Interviewer: The target is a secretion system C-terminal sorting domain-containing protein from unclassified Bacteroidota, possibly just one domain of it: MIVHPNPASSMLFVKLPGGLNALEIRITDIMGKHIQTISPQAAFSELSFPIQLENGLYFIEALNKTSILARQKIMIVK

The starting binder is a nanobody, numbered sequentially rather than by an antibody scheme: DVQLVESGGGLVQPGGSLRLSCAASGDTFGIDFMGWYRQAPGKQRELVATILSGGSTYYADSVKGRFTISRDNAKNTVYLQMNSLRPEDTAVYYCNADKQVSDYLVKEYWGQGTLVTVSS

The predicted pose of the binder on its target:
């Protein structure tokens, strides 16, 4: 999954590979604790969304109904 | 394929210092995060510190102010300066790197680990 900017401050952009569609973006801390979920009304392959996260390291995940499609680190630096 | 090789582990007294190094070799294009995890006996592996290619850093709360991560991008090498070591810092320290291998996939790579023992 392409995720930018990294580090990020106020906005994230995600792009899934062609042929993949997600239902939500989930952000957790490094321990796996849920922090934020973004669930648009329709499945997506590209999404931009605002964030209000403290400085730190997080995991960002793209999910469909039952599966994690992608998971990777992001860093927040405001 | 990427190989990560750690060095610099050893036995040190409490309050002492060590410097860990990790060199990445092979197909290193697209490596972004480089960093260190550690695992003590009977414990889960935990993140210690990580650094982006652009120089932004993150430290676990347990090591802030004592450990410093740095990176030489030309050598594809990450360093961990560990000061004011405590017995609870005793662990196997693993180098970790994230590589964007395609638009689809970020792949994680792990070293074999280097043992740090802090004991009198």
């Amino acid at each position: 999954m392409i995720v930018h900017p990294n580090p990020a401050s106020s906005m994230l952009f995600v792009k899934l590979p062609g042929g993949l569609n997600a239902l939500e973006i989930r952000i957790t801390d490094i321990m796996g604790k849920h922090i934020q979920t973004i669930s648009p009304q329709a499945a997506f392959s590209e999404l931009s969304f605002p964030i209000q996260l403290e400085n730190g390291l997080y995991f960002i995940e793209a999910l469909n109904k039952t599966s994690i499609l992608a998971r990777q680190k992001i860093m927040i630096v405001k | 394929d990427v190989q990560l090789v750690e060095s610099g582990g050893g036995l040190v007294q409490p309050g002492g210092s060590l410097r860990l190094s990790c060199a990445a070799s092979g197909d290193t294009f697209g490596i972004d995060f480089m960093g260190w995890y550690r695992q003590a006996p009977g414990k889960q592996r935990e993140l210690v510190a990580t650094i982006l290619s652009g120089g932004s850093t993150y430290y676990a709360d347990s090591v802030k102010g004592r450990f410093t991560i740095s990176r030489d991008n030309a050598k594809n090498t990450v360093y961990l300066q560990m000061n004011s070591l405590r017995p609870e810092d005793t662990a196997v320290y693993y180098c970790n790197a994230d590589k964007q291998v395609s638009d689809y996939l970020v792949k994680e790579y792990w070293g074999q680990g280097t043992l740090v023992t802090v004991s009198s």

How does it sit?

Designer: All structures and outcomes here are computed, so real binding may differ. Phe33 in CDR1, Leu47 in the framework, and Thr50, Leu52 and Tyr58 in CDR2 cover a largely nonpolar target patch including Pro7, Ile30, Leu57 and Met75. In CDR3, Asn96 hydrogen-bonds to target Lys73, while Asp98 and Glu108 form salt bridges with it. Asp103 and Tyr104 make backbone hydrogen bonds with target Met1.

Interviewer: What does Leu105Phe in CDR3 do?

Designer: It is predicted to boost binding, and becomes the working design. Both side chains only graze target Met1, so the contacts don't explain the gain.

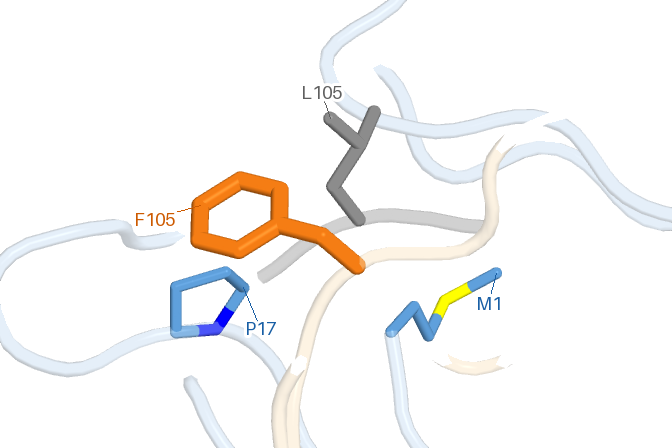
Leu105Phe near target Met1 and Pro17, with the old side chain gray, the new one orange and target residues blue. Dashes in these pictures mark polar contacts in a single prediction; the text follows the consensus of the predictions, so the two can differ.

Interviewer: And Leu52Arg + Tyr58Phe + Phe105Ile?

Designer: That mutant is expected to reduce affinity sharply, and has no reliable placement on the target. Arginine may be unwelcome where Leu52 meets target Pro7 and Met75, but the three effects can't be separated.

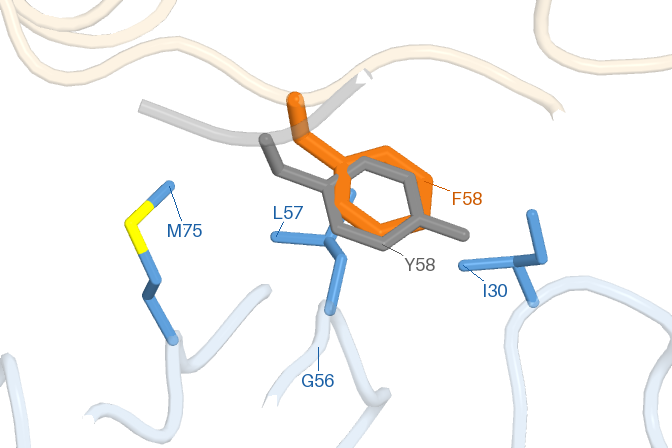
Tyr58Phe with target Ile30, Gly56, Leu57 and Met75.

Interviewer: What about Phe33Leu + Asp103Glu + Glu108Arg?

Designer: It is predicted to diminish binding greatly, leaving the binder's position uncertain. Glu108 pairs with target Lys73, so an arginine there could turn attraction into repulsion, though that change isn't isolated.

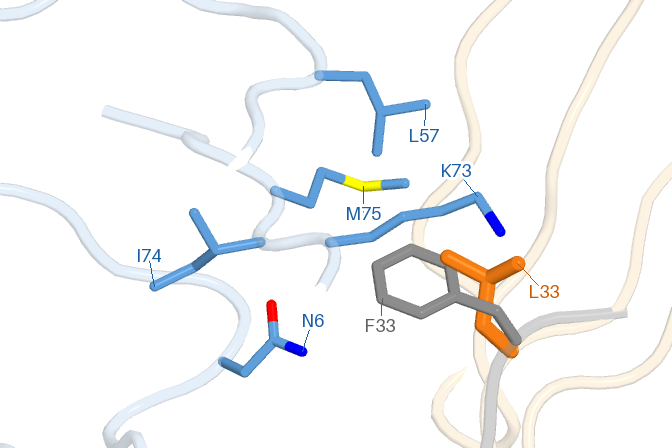
Phe33Leu laid onto the earlier pose, with target Leu57, Lys73 and Met75.

Interviewer: Suppose we take Phe33Asn + Thr50Trp + Leu52Phe.

Designer: Expected affinity is greatly reduced, with no dependable binding mode. The original residues all touch the patch around target Leu57 and Met75. One polar and two bulkier replacements may together spoil that fit.

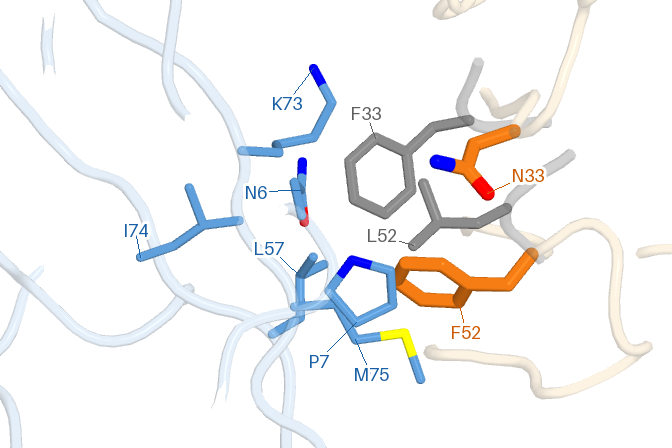
Leu52Phe and Phe33Asn with target Pro7, Leu57, Lys73 and Met75.

Interviewer: How does Tyr104Leu fare?

Designer: It is expected to enhance affinity, and is carried forward. Leucine keeps the backbone bond to target Met1 and the contact with Pro17, and also reaches Leu20. A branched hydrocarbon may suit this nonpolar corner better than a phenol ring. Nearby, binder Gln100 picks up target Ile2, while Asp103 trades Ile2 for a backbone bond to Met1.

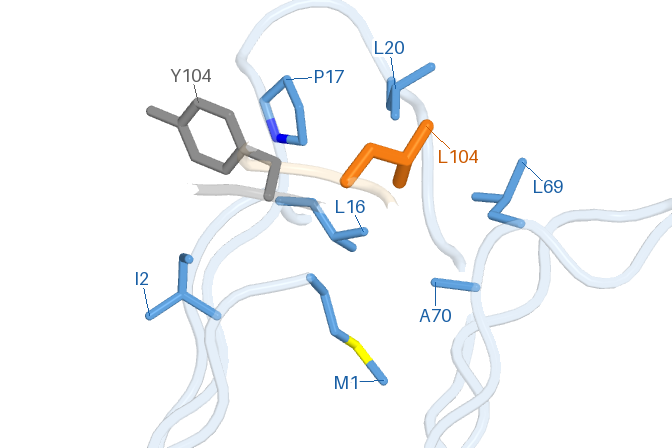
Tyr104Leu with target Met1, Pro17 and Leu20.

Interviewer: What happens with Tyr58Ser?

Designer: Predicted binding diminishes steeply. The tyrosine lies against target Gly56 and Leu57, whereas serine touches only Met75, probably being too small to cover that surface. Binder Phe33 also loses target Asn6, and Gln100 loses Met1 and Ile2.

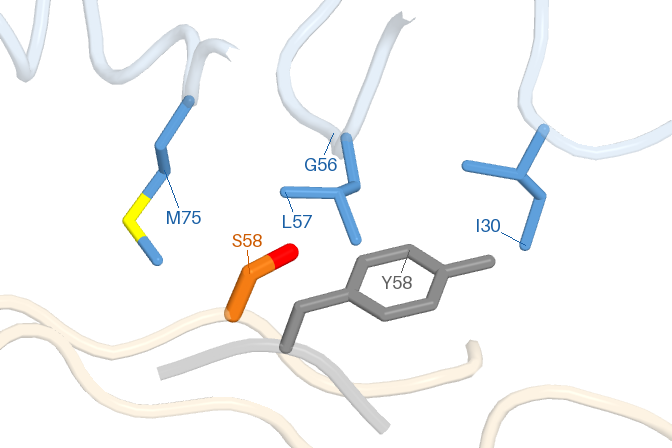
Tyr58Ser with target Gly56, Leu57 and Met75.

Interviewer: And Asn96Ala?

Designer: This is expected to reduce affinity severely. Alanine cannot make asparagine's hydrogen bond to target Lys73 and finds no lasting contact. Other contacts shift, with binder Leu47 gaining target Leu57 and Tyr58 losing it, so the bond may help position the interface.

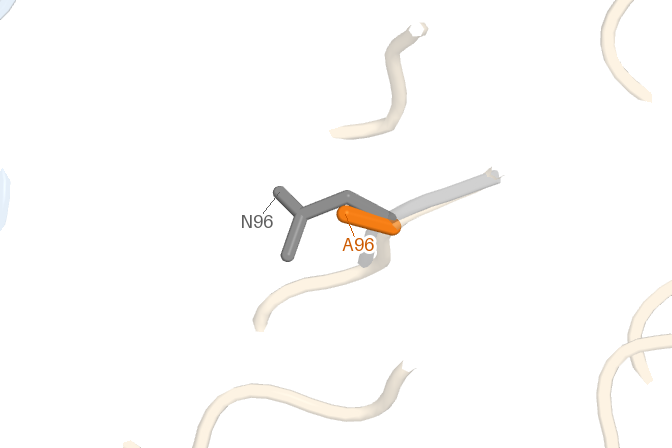
Asn96Ala, with the old binder laid onto the new pose and no target residue close enough to draw.

Interviewer: What of Asp32Asn + Phe33Leu + Asp103Glu?

Designer: Together they are predicted to boost binding, giving a new working design. Asn32 skims target Asn6, as aspartate does. Leu33 keeps target Leu57 and Lys73 but gives up Asn6, Ile74 and Met75. Glu103 preserves the backbone bond to target Met1 and the contact with Pro17. Binder Leu47 gains target Ile30 and Leu57, and Tyr58 shifts from Leu57 toward Asn55.

No single change can take the credit. Two of them also appear alongside Glu108Arg, which casts more suspicion on that arginine, although the backgrounds differ.

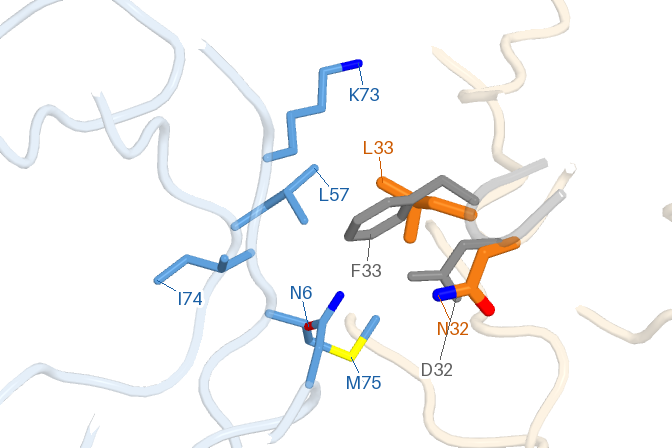
Phe33Leu and Asp32Asn with target Asn6, Leu57, Lys73 and Met75.

Interviewer: How about Ile51Glu + Leu104Tyr + Phe105Arg?

Designer: A large reduction in affinity is expected, and no trustworthy pose emerges. The mutant undoes the favorable Leu104, which by now also touches target Ala70. It also puts charges at two hydrophobic positions with little target contact, possibly disturbing the nanobody itself.

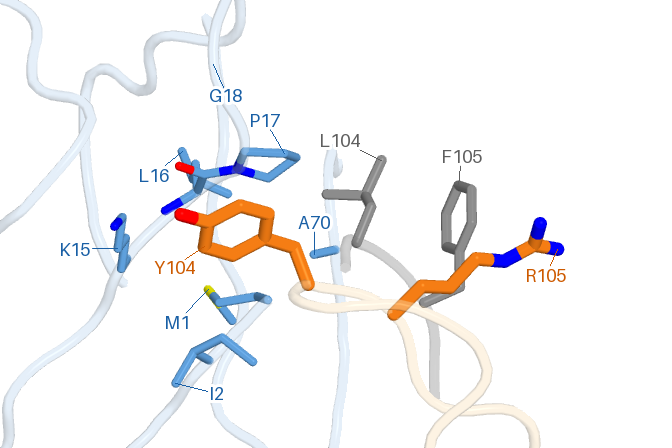
Leu104Tyr and Phe105Arg laid onto the earlier pose, with target Met1, Pro17 and Ala70.

Interviewer: What does Thr50Asp do?

Designer: It is predicted to diminish binding. Threonine rests against target Leu57, while aspartate only brushes Leu57 and Met75, and binder Leu104 loses target Ala70. A carboxylate probably suits these oily neighbors poorly.

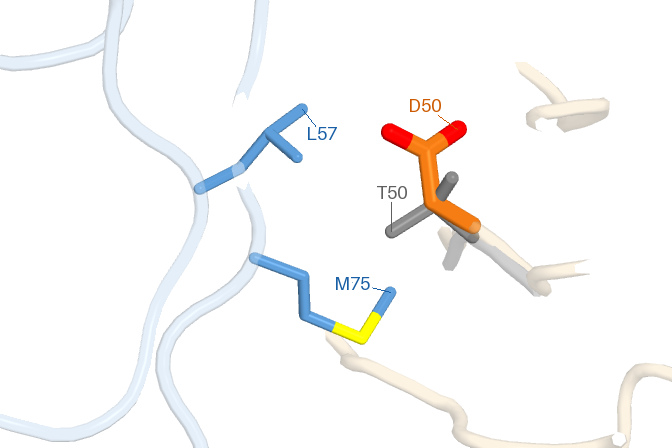
Thr50Asp with target Leu57 and Met75.

Interviewer: And Tyr58Gln?

Designer: Expected affinity is heavily reduced, and the binder has no clear docking position. In the working design, tyrosine spans target Asn55, Gly56 and Met75. Glutamine is longer than serine, but likewise lacks the flat ring that this surface seems to favor.

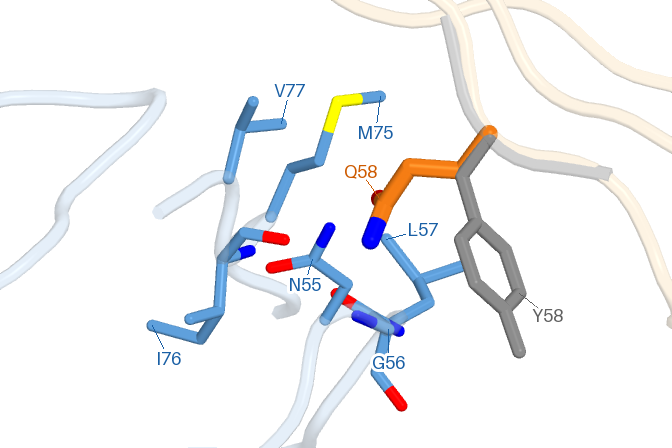
Tyr58Gln laid onto the earlier pose, with target Asn55, Gly56 and Met75.

Interviewer: What comes of Leu52Ser?

Designer: The change is expected to reduce affinity. Leucine nestles against target Asn6, Pro7 and Met75, but serine hardly reaches the latter two, suggesting an underfilled site. Binder Leu104 again loses target Ala70.

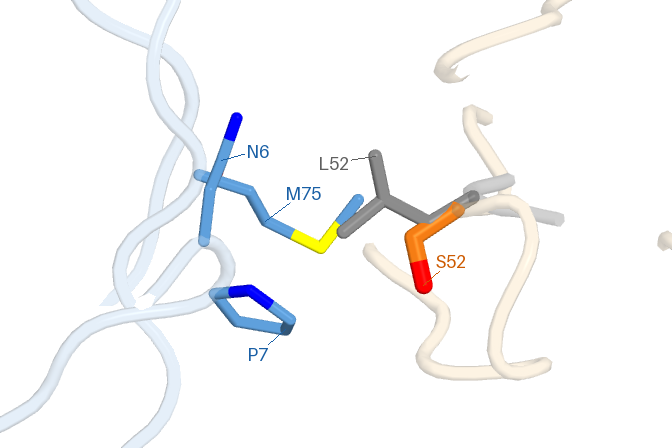
Leu52Ser with target Asn6, Pro7 and Met75.

Interviewer: Take Leu33Phe + Leu104Thr + Phe105Leu.

Designer: That combination is predicted to diminish binding substantially. Phe33 regains target Ile74 and Met75, but Thr104 keeps only Pro17, losing Leu20, Ala70 and the backbone bond to Met1. Leu105 makes no persistent contact, and binder Val106 leaves target Gln72. A loosened CDR3 plausibly outweighs the added contact in CDR1.

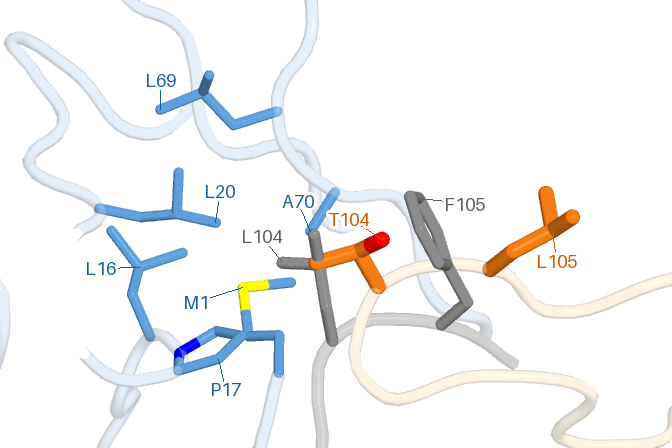
Leu104Thr and Phe105Leu with target Met1, Pro17, Leu20 and Ala70.

Interviewer: What about Leu52Phe alone?

Designer: Affinity is expected to be much reduced. Despite its size, phenylalanine loses target Pro7 and only glances off Asn6 and Met75. Taken with the serine result, this suggests the site needs leucine's shape as well as its hydrophobicity.

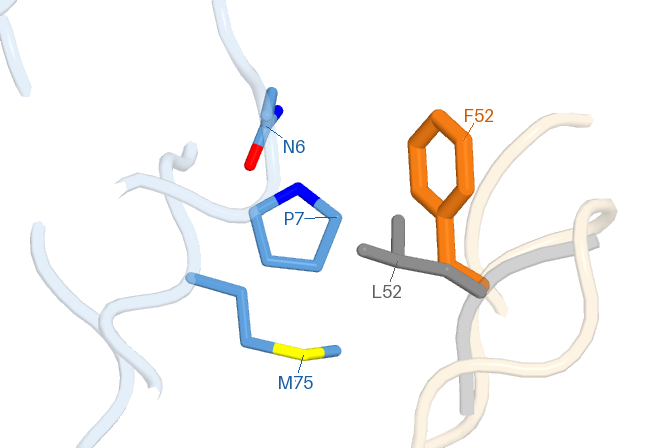
Leu52Phe with target Asn6, Pro7 and Met75.

Interviewer: And Asn32Ala?

Designer: It is predicted to diminish binding markedly. Only a faint touch on target Asn6 disappears, too little to explain the effect. Asparagine might help shape CDR1.

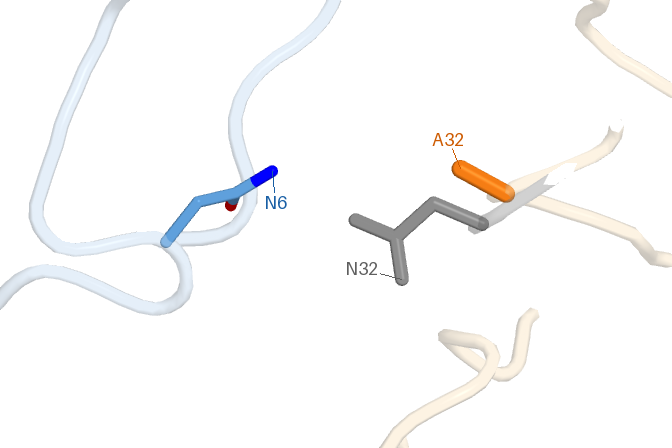
Asn32Ala with target Asn6.

Interviewer: How does Tyr58Phe do by itself?

Designer: Predicted binding is essentially unchanged, so the working design keeps tyrosine. Phenylalanine retains target Asn55 and Gly56, though not Met75. The ring appears to matter more than the hydroxyl, which also suggests that Leu52Arg or Phe105Ile accounts for the earlier triple mutant's loss.

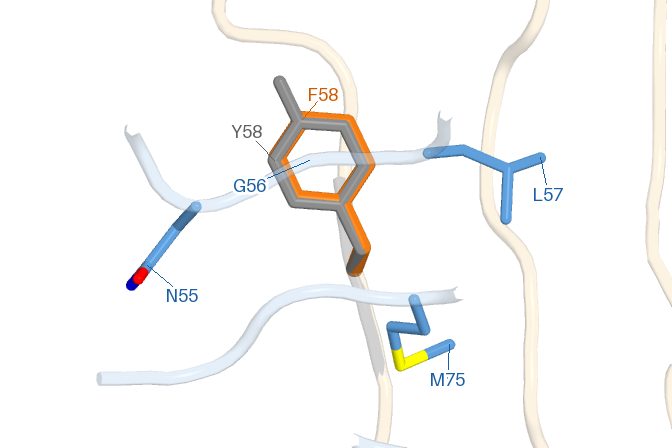
Tyr58Phe with target Asn55, Gly56 and Met75.

Interviewer: Which design comes out best?

Designer: The one carrying Asp32Asn + Phe33Leu + Asp103Glu + Tyr104Leu + Leu105Phe. It is expected to enhance affinity greatly over the start, and its interface is confidently predicted.

Its sequence is: DVQLVESGGGLVQPGGSLRLSCAASGDTFGINLMGWYRQAPGKQRELVATILSGGSTYYADSVKGRFTISRDNAKNTVYLQMNSLRPEDTAVYYCNADKQVSELFVKEYWGQGTLVTVSS

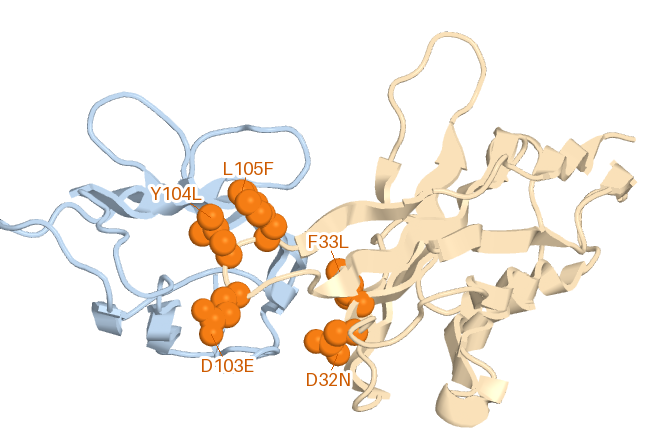
The final complex, with the target pale blue, the binder pale orange and side chains that differ from the start as orange spheres.

Interviewer: So what does this target want from a binder?

Designer: The predictions favor polar partners around target Lys73: hydrogen bonds from binder Tyr37 and Asn96, and salt bridges from Asp98 and Glu108. Of these, only Asn96 is examined alone.

Beside them, they favor a closely fitted nonpolar surface, with binder Leu33, Leu47 and Thr50 on target Leu57, Leu52 against Pro7 and Met75, and an aromatic ring at binder position 58 over Gly56. In CDR3, they favor backbone bonds from positions 103 and 104 to target Met1, with Leu104 reaching Pro17, Leu20 and Ala70. Binder Asn32 and Phe105 are worth keeping despite their light contact.

They argue against aspartate at binder position 50, serine or phenylalanine at 52, losing the ring at 58, alanine at 32 or 96 and, less certainly, a positive charge facing target Lys73.